Engineer: The target is a TerB family tellurite resistance protein from Sphingobacteriaceae: MLRKDLISTEIQKLREALARILNLKKEGNIDDAHTQTRKVLNESFDIPEDYFSDSFSTADFEQTLQNSNLDAEKLNILSTLIFESAHPFEDTDETYHKLHAVLAIFNRLEQVYHQQSLDNLSKREMIDKFLNTDQYE

The starting design is an 86-residue minibinder: MSIKEVMRLLLKFLYRALRAREGESKEEAIEEAKEQLEEFLEQEDLSEEEIEEIREYFKEEIIAVFKKMEVEEWPDFLKEEIKKLN

Here is the predicted structure of the unmutated complex.
Amino acid sequence: MLRKDLISTEIQKLREALARILNLKKEGNIDDAHTQTRKVLNESFDIPEDYFSDSFSTADFEQTLQNSNLDAEKLNILSTLIFESAHPFEDTDETYHKLHAVLAIFNRLEQVYHQQSLDNLSKREMIDKFLNTDQYE
Amino acid sequence: MSIKEVMRLLLKFLYRALRAREGESKEEAIEEAKEQLEEFLEQEDLSEEEIEEIREYFKEEIIAVFKKMEVEEWPDFLKEEIKKLN
Repeated sequence: MLRKDLISTEIQKLREALARILNLKKEGNIDDAHTQTRKVLNESFDIPEDYFSDSFSTADFEQTLQNSNLDAEKLNILSTLIFESAHPFEDTDETYHKLHAVLAIFNRLEQVYHQQSLDNLSKREMIDKFLNTDQYE
Repeated sequence: MSIKEVMRLLLKFLYRALRAREGESKEEAIEEAKEQLEEFLEQEDLSEEEIEEIREYFKEEIIAVFKKMEVEEWPDFLKEEIKKLN
């Protein structure tokens, strides 16, 4: 009971934080939305604030995901946080790093948890279009 | 979304689901593909007529072909069908 309540509360707080970030974006408060996203990534996922703007490595991130205890629900939340922090997409190294991180999470959800969704597929399509990749050739 | 676009999206949905699978018999893989169709239809906002058209497409153009080929060939088949609907 107590452990279940703590897990449910953590997920609920993360979903509320995501909703707040989405509202900030709708209001045009893009800088505040990005600041809140970096805070959640750091506090809830142990991702440093400059992780995507420095020497990011997709392979290192994939290894971190493999070594983590993140379940499918947290992986979905994490992918959404990173995706929304990059959208609308800009032609910057930070954006490319974030998008590769999102794809790595989707790959893990599919390969390890056998989970996929239309929401994630839609995001893959947007990412592929921006990166000029066609996974169906 | 047009029905063609819905069909194309279904093919991509199946492709993502099927490329992650291992070690299943053809019978098991076909049943899983049917489950994926139901999951897809639950997530799309389609009319009853659109749902029936998608079910017929799945039955006649996907499952019927899957039965004639090896499971390992299904992802490449789906990629070709996706290209045709582009």

How does it sit?

Analyst: None of these binders has been made or tested, so all structures and binding effects are predictions. On binder helix 1, Leu9 and Phe13 cover the target's Gln116, Ser117, Leu118 and Leu121. Binder Lys12 and Arg16 form salt bridges with target Glu125 and Glu110, respectively. Binder helix 2 meets target Gln116 and Leu118, while binder Tyr15 joins Lys79 and Ile82 of helix 4 around the target's loop residue Tyr136.

Engineer: Does F13V confer improved recognition of the target?

Analyst: No, predicted recognition worsens greatly. Binder Phe13 lies across target Gln116, Ser117 and Leu118, and with valine no reliable placement emerges. A short, branched side chain probably cannot cover the same surface as the ring.

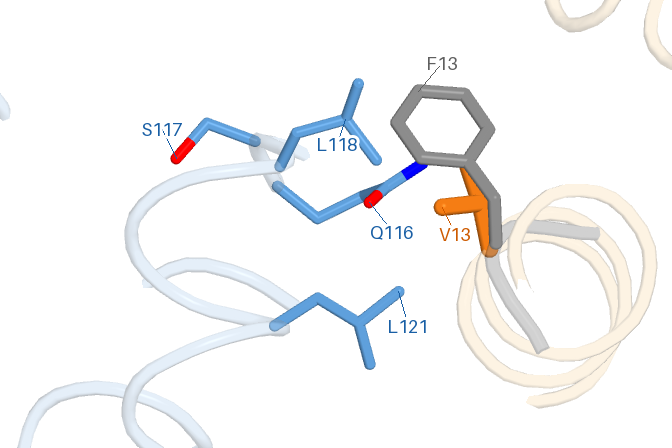
F13V laid onto the parent's pose, with the old side chain gray, the new one orange, and target Gln116, Ser117, Leu118 and Leu121 blue. Dashes in these pictures mark polar contacts in a single prediction; the text goes by what most predictions agree on, which may be fewer bonds.

Engineer: What is your best estimate of whether combining K12Q, Q36K and E44A strengthens, weakens or preserves binding?

Analyst: It strengthens binding, by this prediction, and the candidate becomes the parent sequence. Binder Gln12 stays against target Leu121, while the salt bridge to target Glu125 passes to binder Arg8. On binder helix 2, Lys36 keeps the hydrogen bond to target Gln116 and adds one to the backbone of target His114, and Ala44 largely releases target Leu118. Lysine's reach may suit that loop, but no edit can be credited alone.

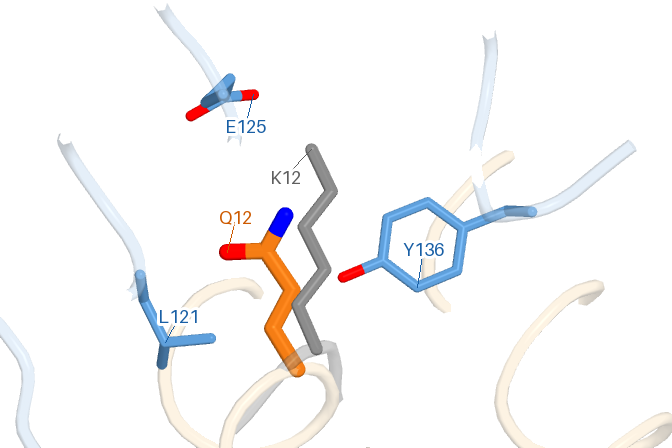
K12Q beside target Leu121, Glu125 and Tyr136.

Engineer: Does the E32V candidate bind less well than the parent sequence?

Analyst: No, it is predicted to bind better, and the edit carries forward. Neither glutamate nor valine at this site on binder helix 2 makes lasting contact with the target, so the contacts do not explain the gain.

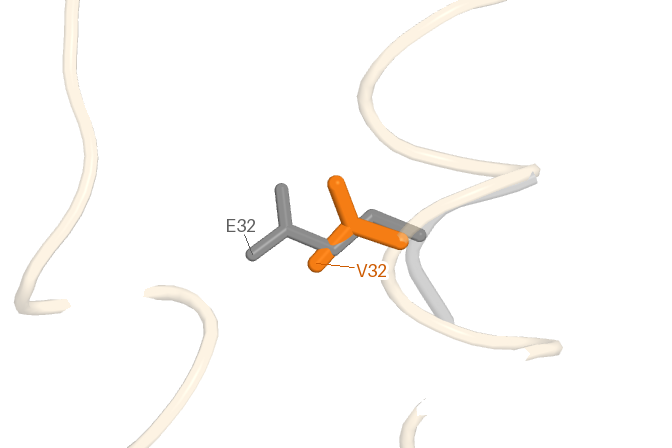
E32V, with no target residue close enough to draw.

Engineer: After V6I, L11S and W74F, does the binder attach better than before?

Analyst: No, it is expected to attach far less well, and no dependable complex appears. Binder Val6 and Leu11 on helix 1 and Trp74 on helix 4 have no persistent target contacts in the parent sequence. A polar serine or a smaller ring might disturb the binder's own packing, though that is an inference.

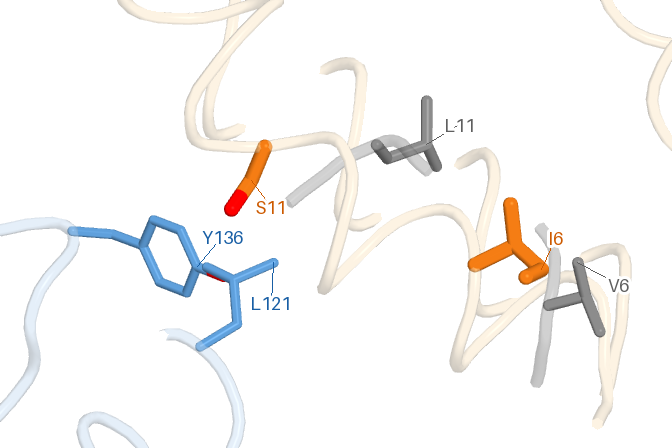
L11S and V6I laid onto the parent's pose, with target Leu121 and Tyr136.

Engineer: Does E52K improve recognition of the target?

Analyst: No, predicted recognition is essentially unaffected, and the edit is not kept. Position 52 on binder helix 3 stays out of the interface with either charge, which may be why the reversal matters little.

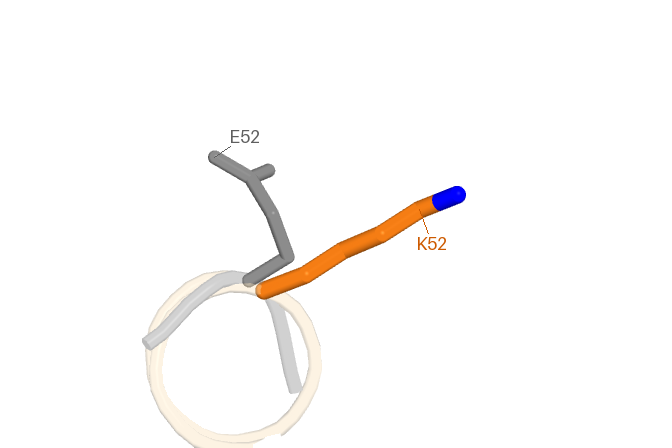
E52K, with no target residue near enough to show.

Engineer: Would you estimate that R8V, Q12N and K36R together strengthen, weaken or preserve binding?

Analyst: They weaken it greatly, by the computed estimate. Binder Val8 cannot keep the salt bridge to target Glu125. In the current parent sequence, Gln12 rests on target Leu121 and hydrogen-bonds to target Glu125 and Tyr136, but the shorter asparagine reaches only Tyr136. Binder Arg36 merely grazes target His114, without lysine's hydrogen bonds. Any of these losses could contribute.

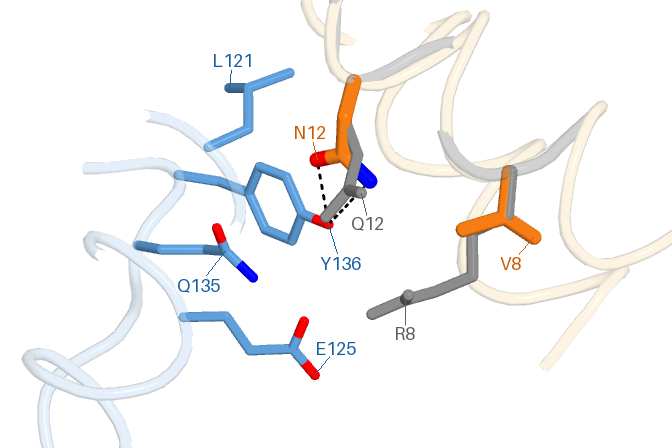
Q12N and R8V near target Leu121, Glu125, Gln135 and Tyr136.

Engineer: Does the candidate with Q12Y, A17H and A20H bind less well than the parent sequence?

Analyst: Yes, far less well in the prediction, which gives it no trustworthy position. In the parent's helix 1, Ala17 sits against target Gln116, and Ala20 against target Glu110 and Gln111. Rings may crowd these close approaches, and tyrosine may not reproduce the hydrogen bonds of binder Gln12.

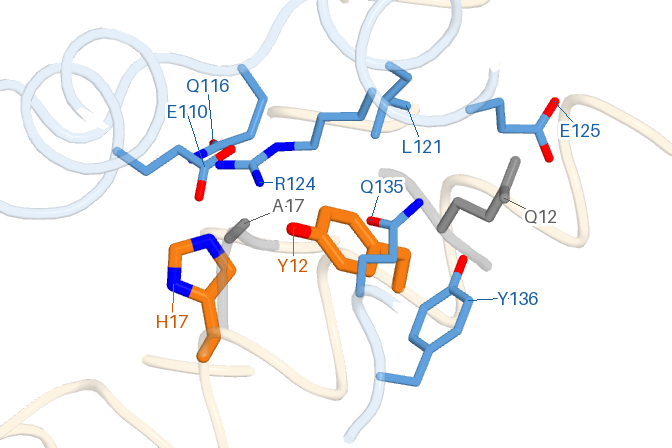
Q12Y and A17H laid onto the parent's pose, with target residues including Gln116, Leu121, Glu125 and Tyr136.

Engineer: Could you say whether the binder attaches better after F13N?

Analyst: No, its modelled attachment is much poorer. Binder Asn13 hydrogen-bonds to target Gln116 and still touches target Leu121, but leaves Ser117. The binder shifts, and its Arg16 stops resting against target Glu110. A new polar bond apparently cannot replace the ring's broad nonpolar face.

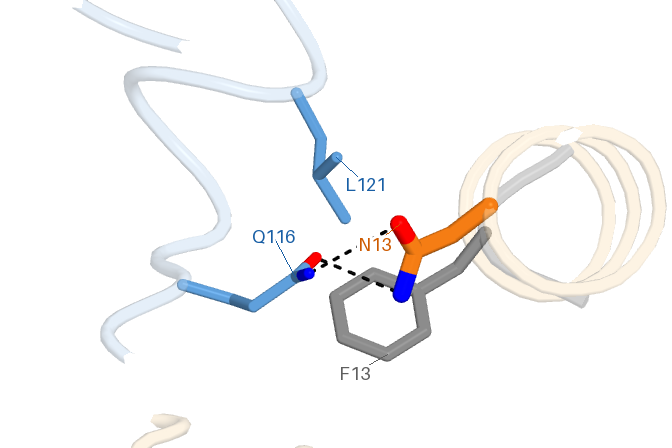
F13N with target Gln116 and Leu121, the old binder laid onto the new pose.

Engineer: Do L9V, A17Y and R21L confer improved recognition?

Analyst: No, computed recognition worsens sharply. Binder Val9 settles against target Leu121, which leucine only brushes. However, binder Tyr17 loses alanine's contact with target Gln116, and Leu21, in the loop after binder helix 1, loses arginine's contact with target His114. The binder also moves, perhaps to accommodate the tyrosine.

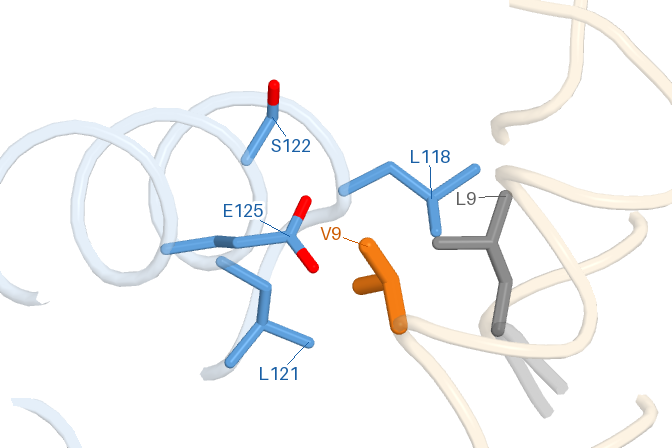
L9V near target Leu118, Leu121, Ser122 and Glu125.

Engineer: By your best estimate, do Y15F, R21N and K79M strengthen, weaken or preserve binding?

Analyst: They weaken predicted binding by a wide margin. Binder Tyr15 and Lys79 both lean on target Tyr136, with the lysine also bonding to its backbone, and neither replacement stays in contact. Binder Asn21 only skims target His114. Removing the hydroxyl and amine may loosen the hold around target Tyr136, though the edits are not separated here.

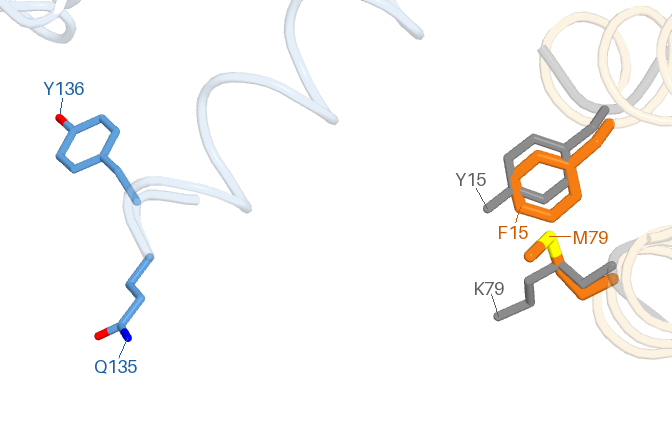
K79M and Y15F beside target Gln135 and Tyr136.

Engineer: Does the K79E candidate bind less well than the parent sequence?

Analyst: Yes, it is predicted to bind far less well. Binder Glu79 loses both the packing and the backbone hydrogen bond at target Tyr136, and binder Gln12 and Tyr15 lose their contacts with it too. Lysine can donate a hydrogen bond to a backbone carbonyl, whereas glutamate cannot, so it probably helps hold this target loop in place.

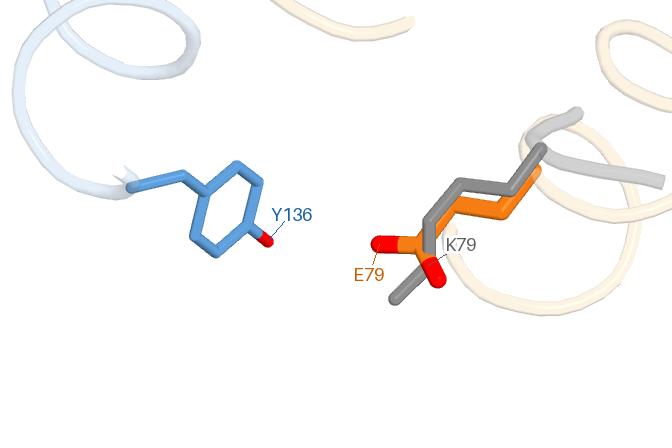
K79E beside target Tyr136.

Engineer: With L9R, Q12M and A17E, does the binder attach better than before?

Analyst: No, predicted attachment is far worse, with no convincing bound arrangement. Along binder helix 1, the edits put a charge near the target's nonpolar Leu118 and Leu121, remove the hydrogen-bonding amide at position 12, and enlarge the alanine facing target Gln116. Each is a plausible cause.

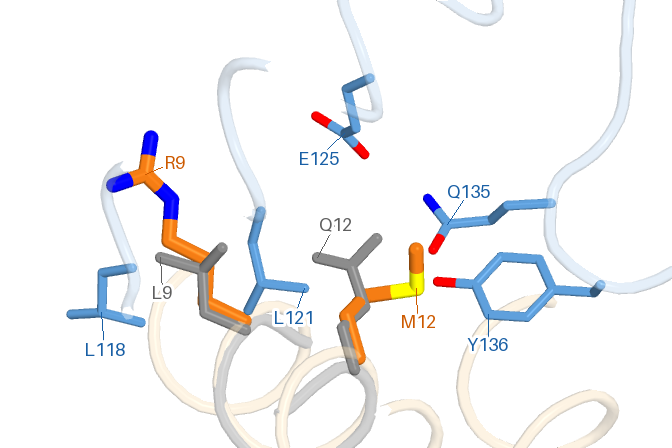
Q12M and L9R laid onto the parent's pose, with target Leu118, Leu121, Glu125, Gln135 and Tyr136.

Engineer: Does combining F13L, K36N and Q43S improve recognition?

Analyst: No, modelled recognition worsens. Of phenylalanine's target contacts, binder Leu13 retains only Gln116, and binder Asn36 lets go of the target loop. Gln43, on binder helix 2, bonds to the backbone of target Gln116 and Leu118, whereas serine keeps only the Gln116 bond. The binder shifts, possibly because the smaller side chains cannot span the same gaps.

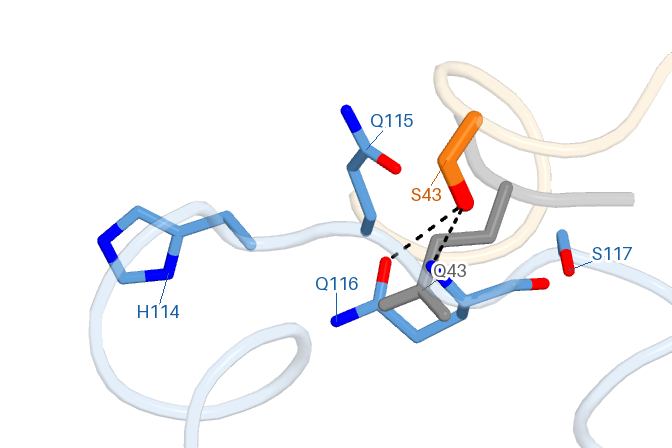
Q43S with target His114, Gln115, Gln116 and Ser117, the old binder laid onto the new pose.

Engineer: Would you expect I3M, L41F and P75L to strengthen, weaken or preserve binding?

Analyst: They strengthen it, by this prediction, and all join the parent sequence. These sites on binder helices 1, 2 and 4 have no sustained target contact before or after, so the contacts offer no explanation. Replacing proline might steady helix 4, or internal packing might improve.

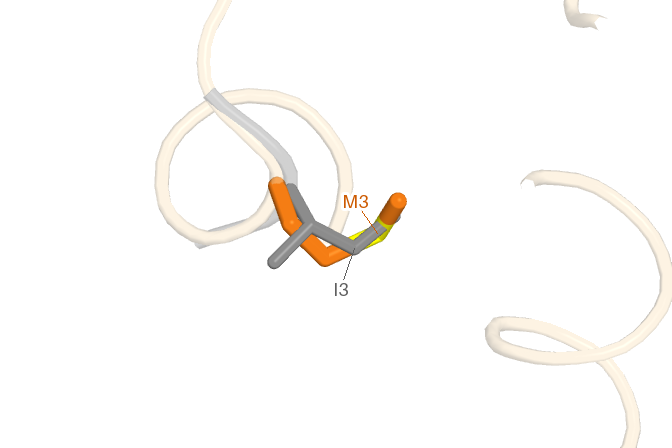
I3M, with no target residue within drawing range.

Engineer: Does the candidate with Y15M, A17L and Q43I bind less well than this parent sequence?

Analyst: Yes, much less well, as modelled. Binder Met15 loses target Tyr136, and binder Leu17 loses target Gln116. Binder Ile43 rests on target Gln115 and Gln116 in a displaced pose, but its hydrocarbon side chain cannot make glutamine's hydrogen bonds to the target backbone.

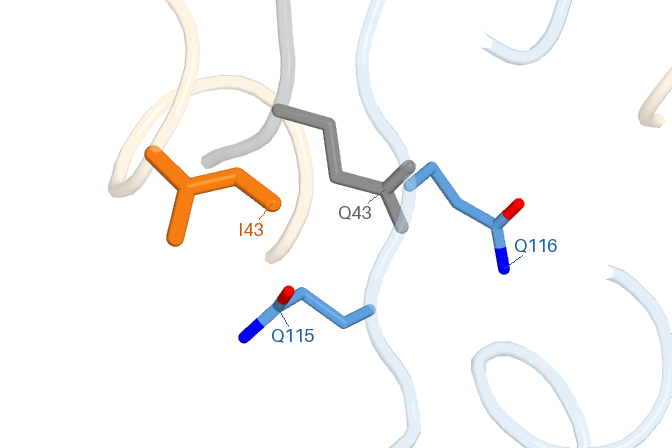
Q43I with target Gln115 and Gln116, the old binder laid onto the new pose.

Engineer: After M3I, F13Y and K36N, does the binder attach better?

Analyst: No, it is expected to attach far less well. Binder Tyr13 hydrogen-bonds to target Gln116 and reaches Glu110, but leaves the target's Ser117 and Leu118 as the binder moves. Binder Asn36 loses lysine's hydrogen bonds, and position 3 remains outside the interface. The added hydroxyl may favor a different seating, but its effect is not isolated.

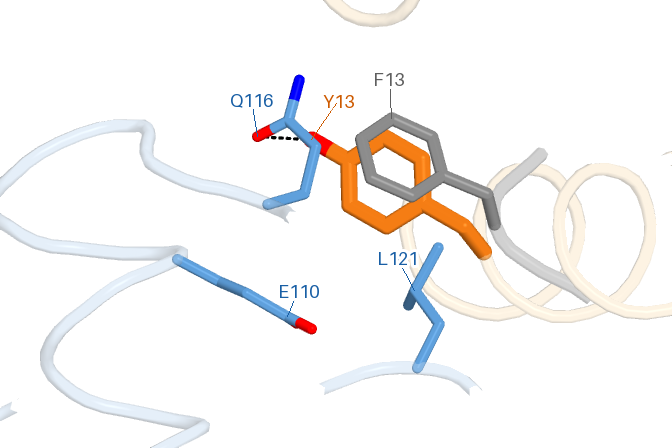
F13Y with target Glu110, Gln116 and Leu121, the old binder laid onto the new pose.

Engineer: Do R16W, Q43S and A44M confer improved recognition?

Analyst: No, predicted recognition worsens greatly. Binder Trp16 covers much the same surface as arginine, but lacks its salt bridge to target Glu110 and hydrogen bond to target Gln135. Binder Ser43 and Met44 both lie against target Leu118, yet glutamine's backbone bonds are gone. Added nonpolar contact seems not to repay the lost polar bonds.

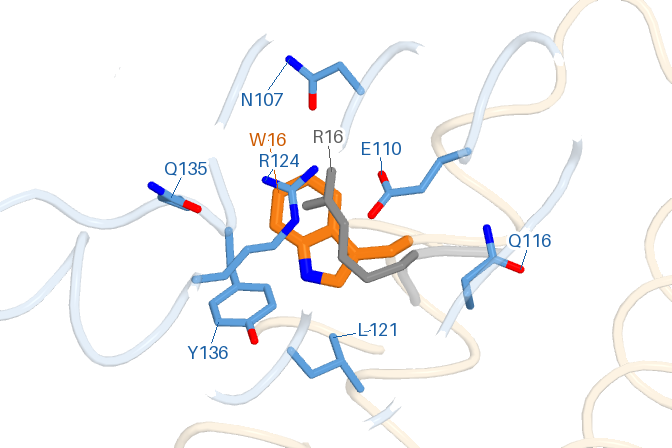
R16W among target residues including Glu110, Leu121, Arg124, Gln135 and Tyr136.

Engineer: Which design is best overall?

Analyst: The one carrying I3M, K12Q, E32V, Q36K, L41F, E44A and P75L. It is predicted to bind far better than the start, with a confidently modelled interface. Its sequence is: MSMKEVMRLLLQFLYRALRAREGESKEEAIEVAKEKLEEFFEQADLSEEEIEEIREYFKEEIIAVFKKMEVEEWLDFLKEEIKKLN

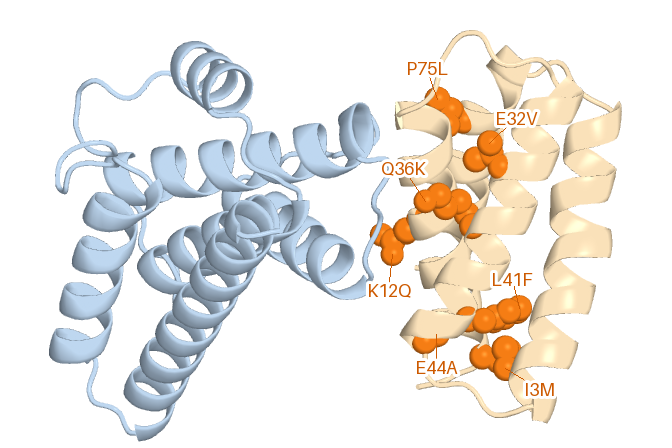
The final complex, with the target pale blue, the binder pale orange and side chains that differ from the start as orange spheres.

Engineer: What does this target want from a binder?

Analyst: The predictions favor a nonpolar center surrounded by well-placed polar bonds. Binder Phe13 covers the target's Gln116 to Leu118 and Leu121, with binder Phe40 also against Leu118. Binder Arg8 and Arg16 pair with target Glu125 and Glu110, and binder Gln12 links target Glu125 and Tyr136. Long hydrogen-bond donors on the binder meet the target backbone: Lys36 at His114, Gln43 at Gln116 and Leu118, and Lys79 at Tyr136, which binder Tyr15 and Ile82 also flank.

The predictions most clearly disfavor a small or small polar replacement for binder Phe13, and an acid at position 79. With less certainty, since the edits come in groups, they favor keeping binder Ala17 and Ala20 small, and not trading the polar side chains above for shorter or nonpolar ones. They also favor some hydrophobic edits outside the interface, such as E32V, for reasons the contacts leave open.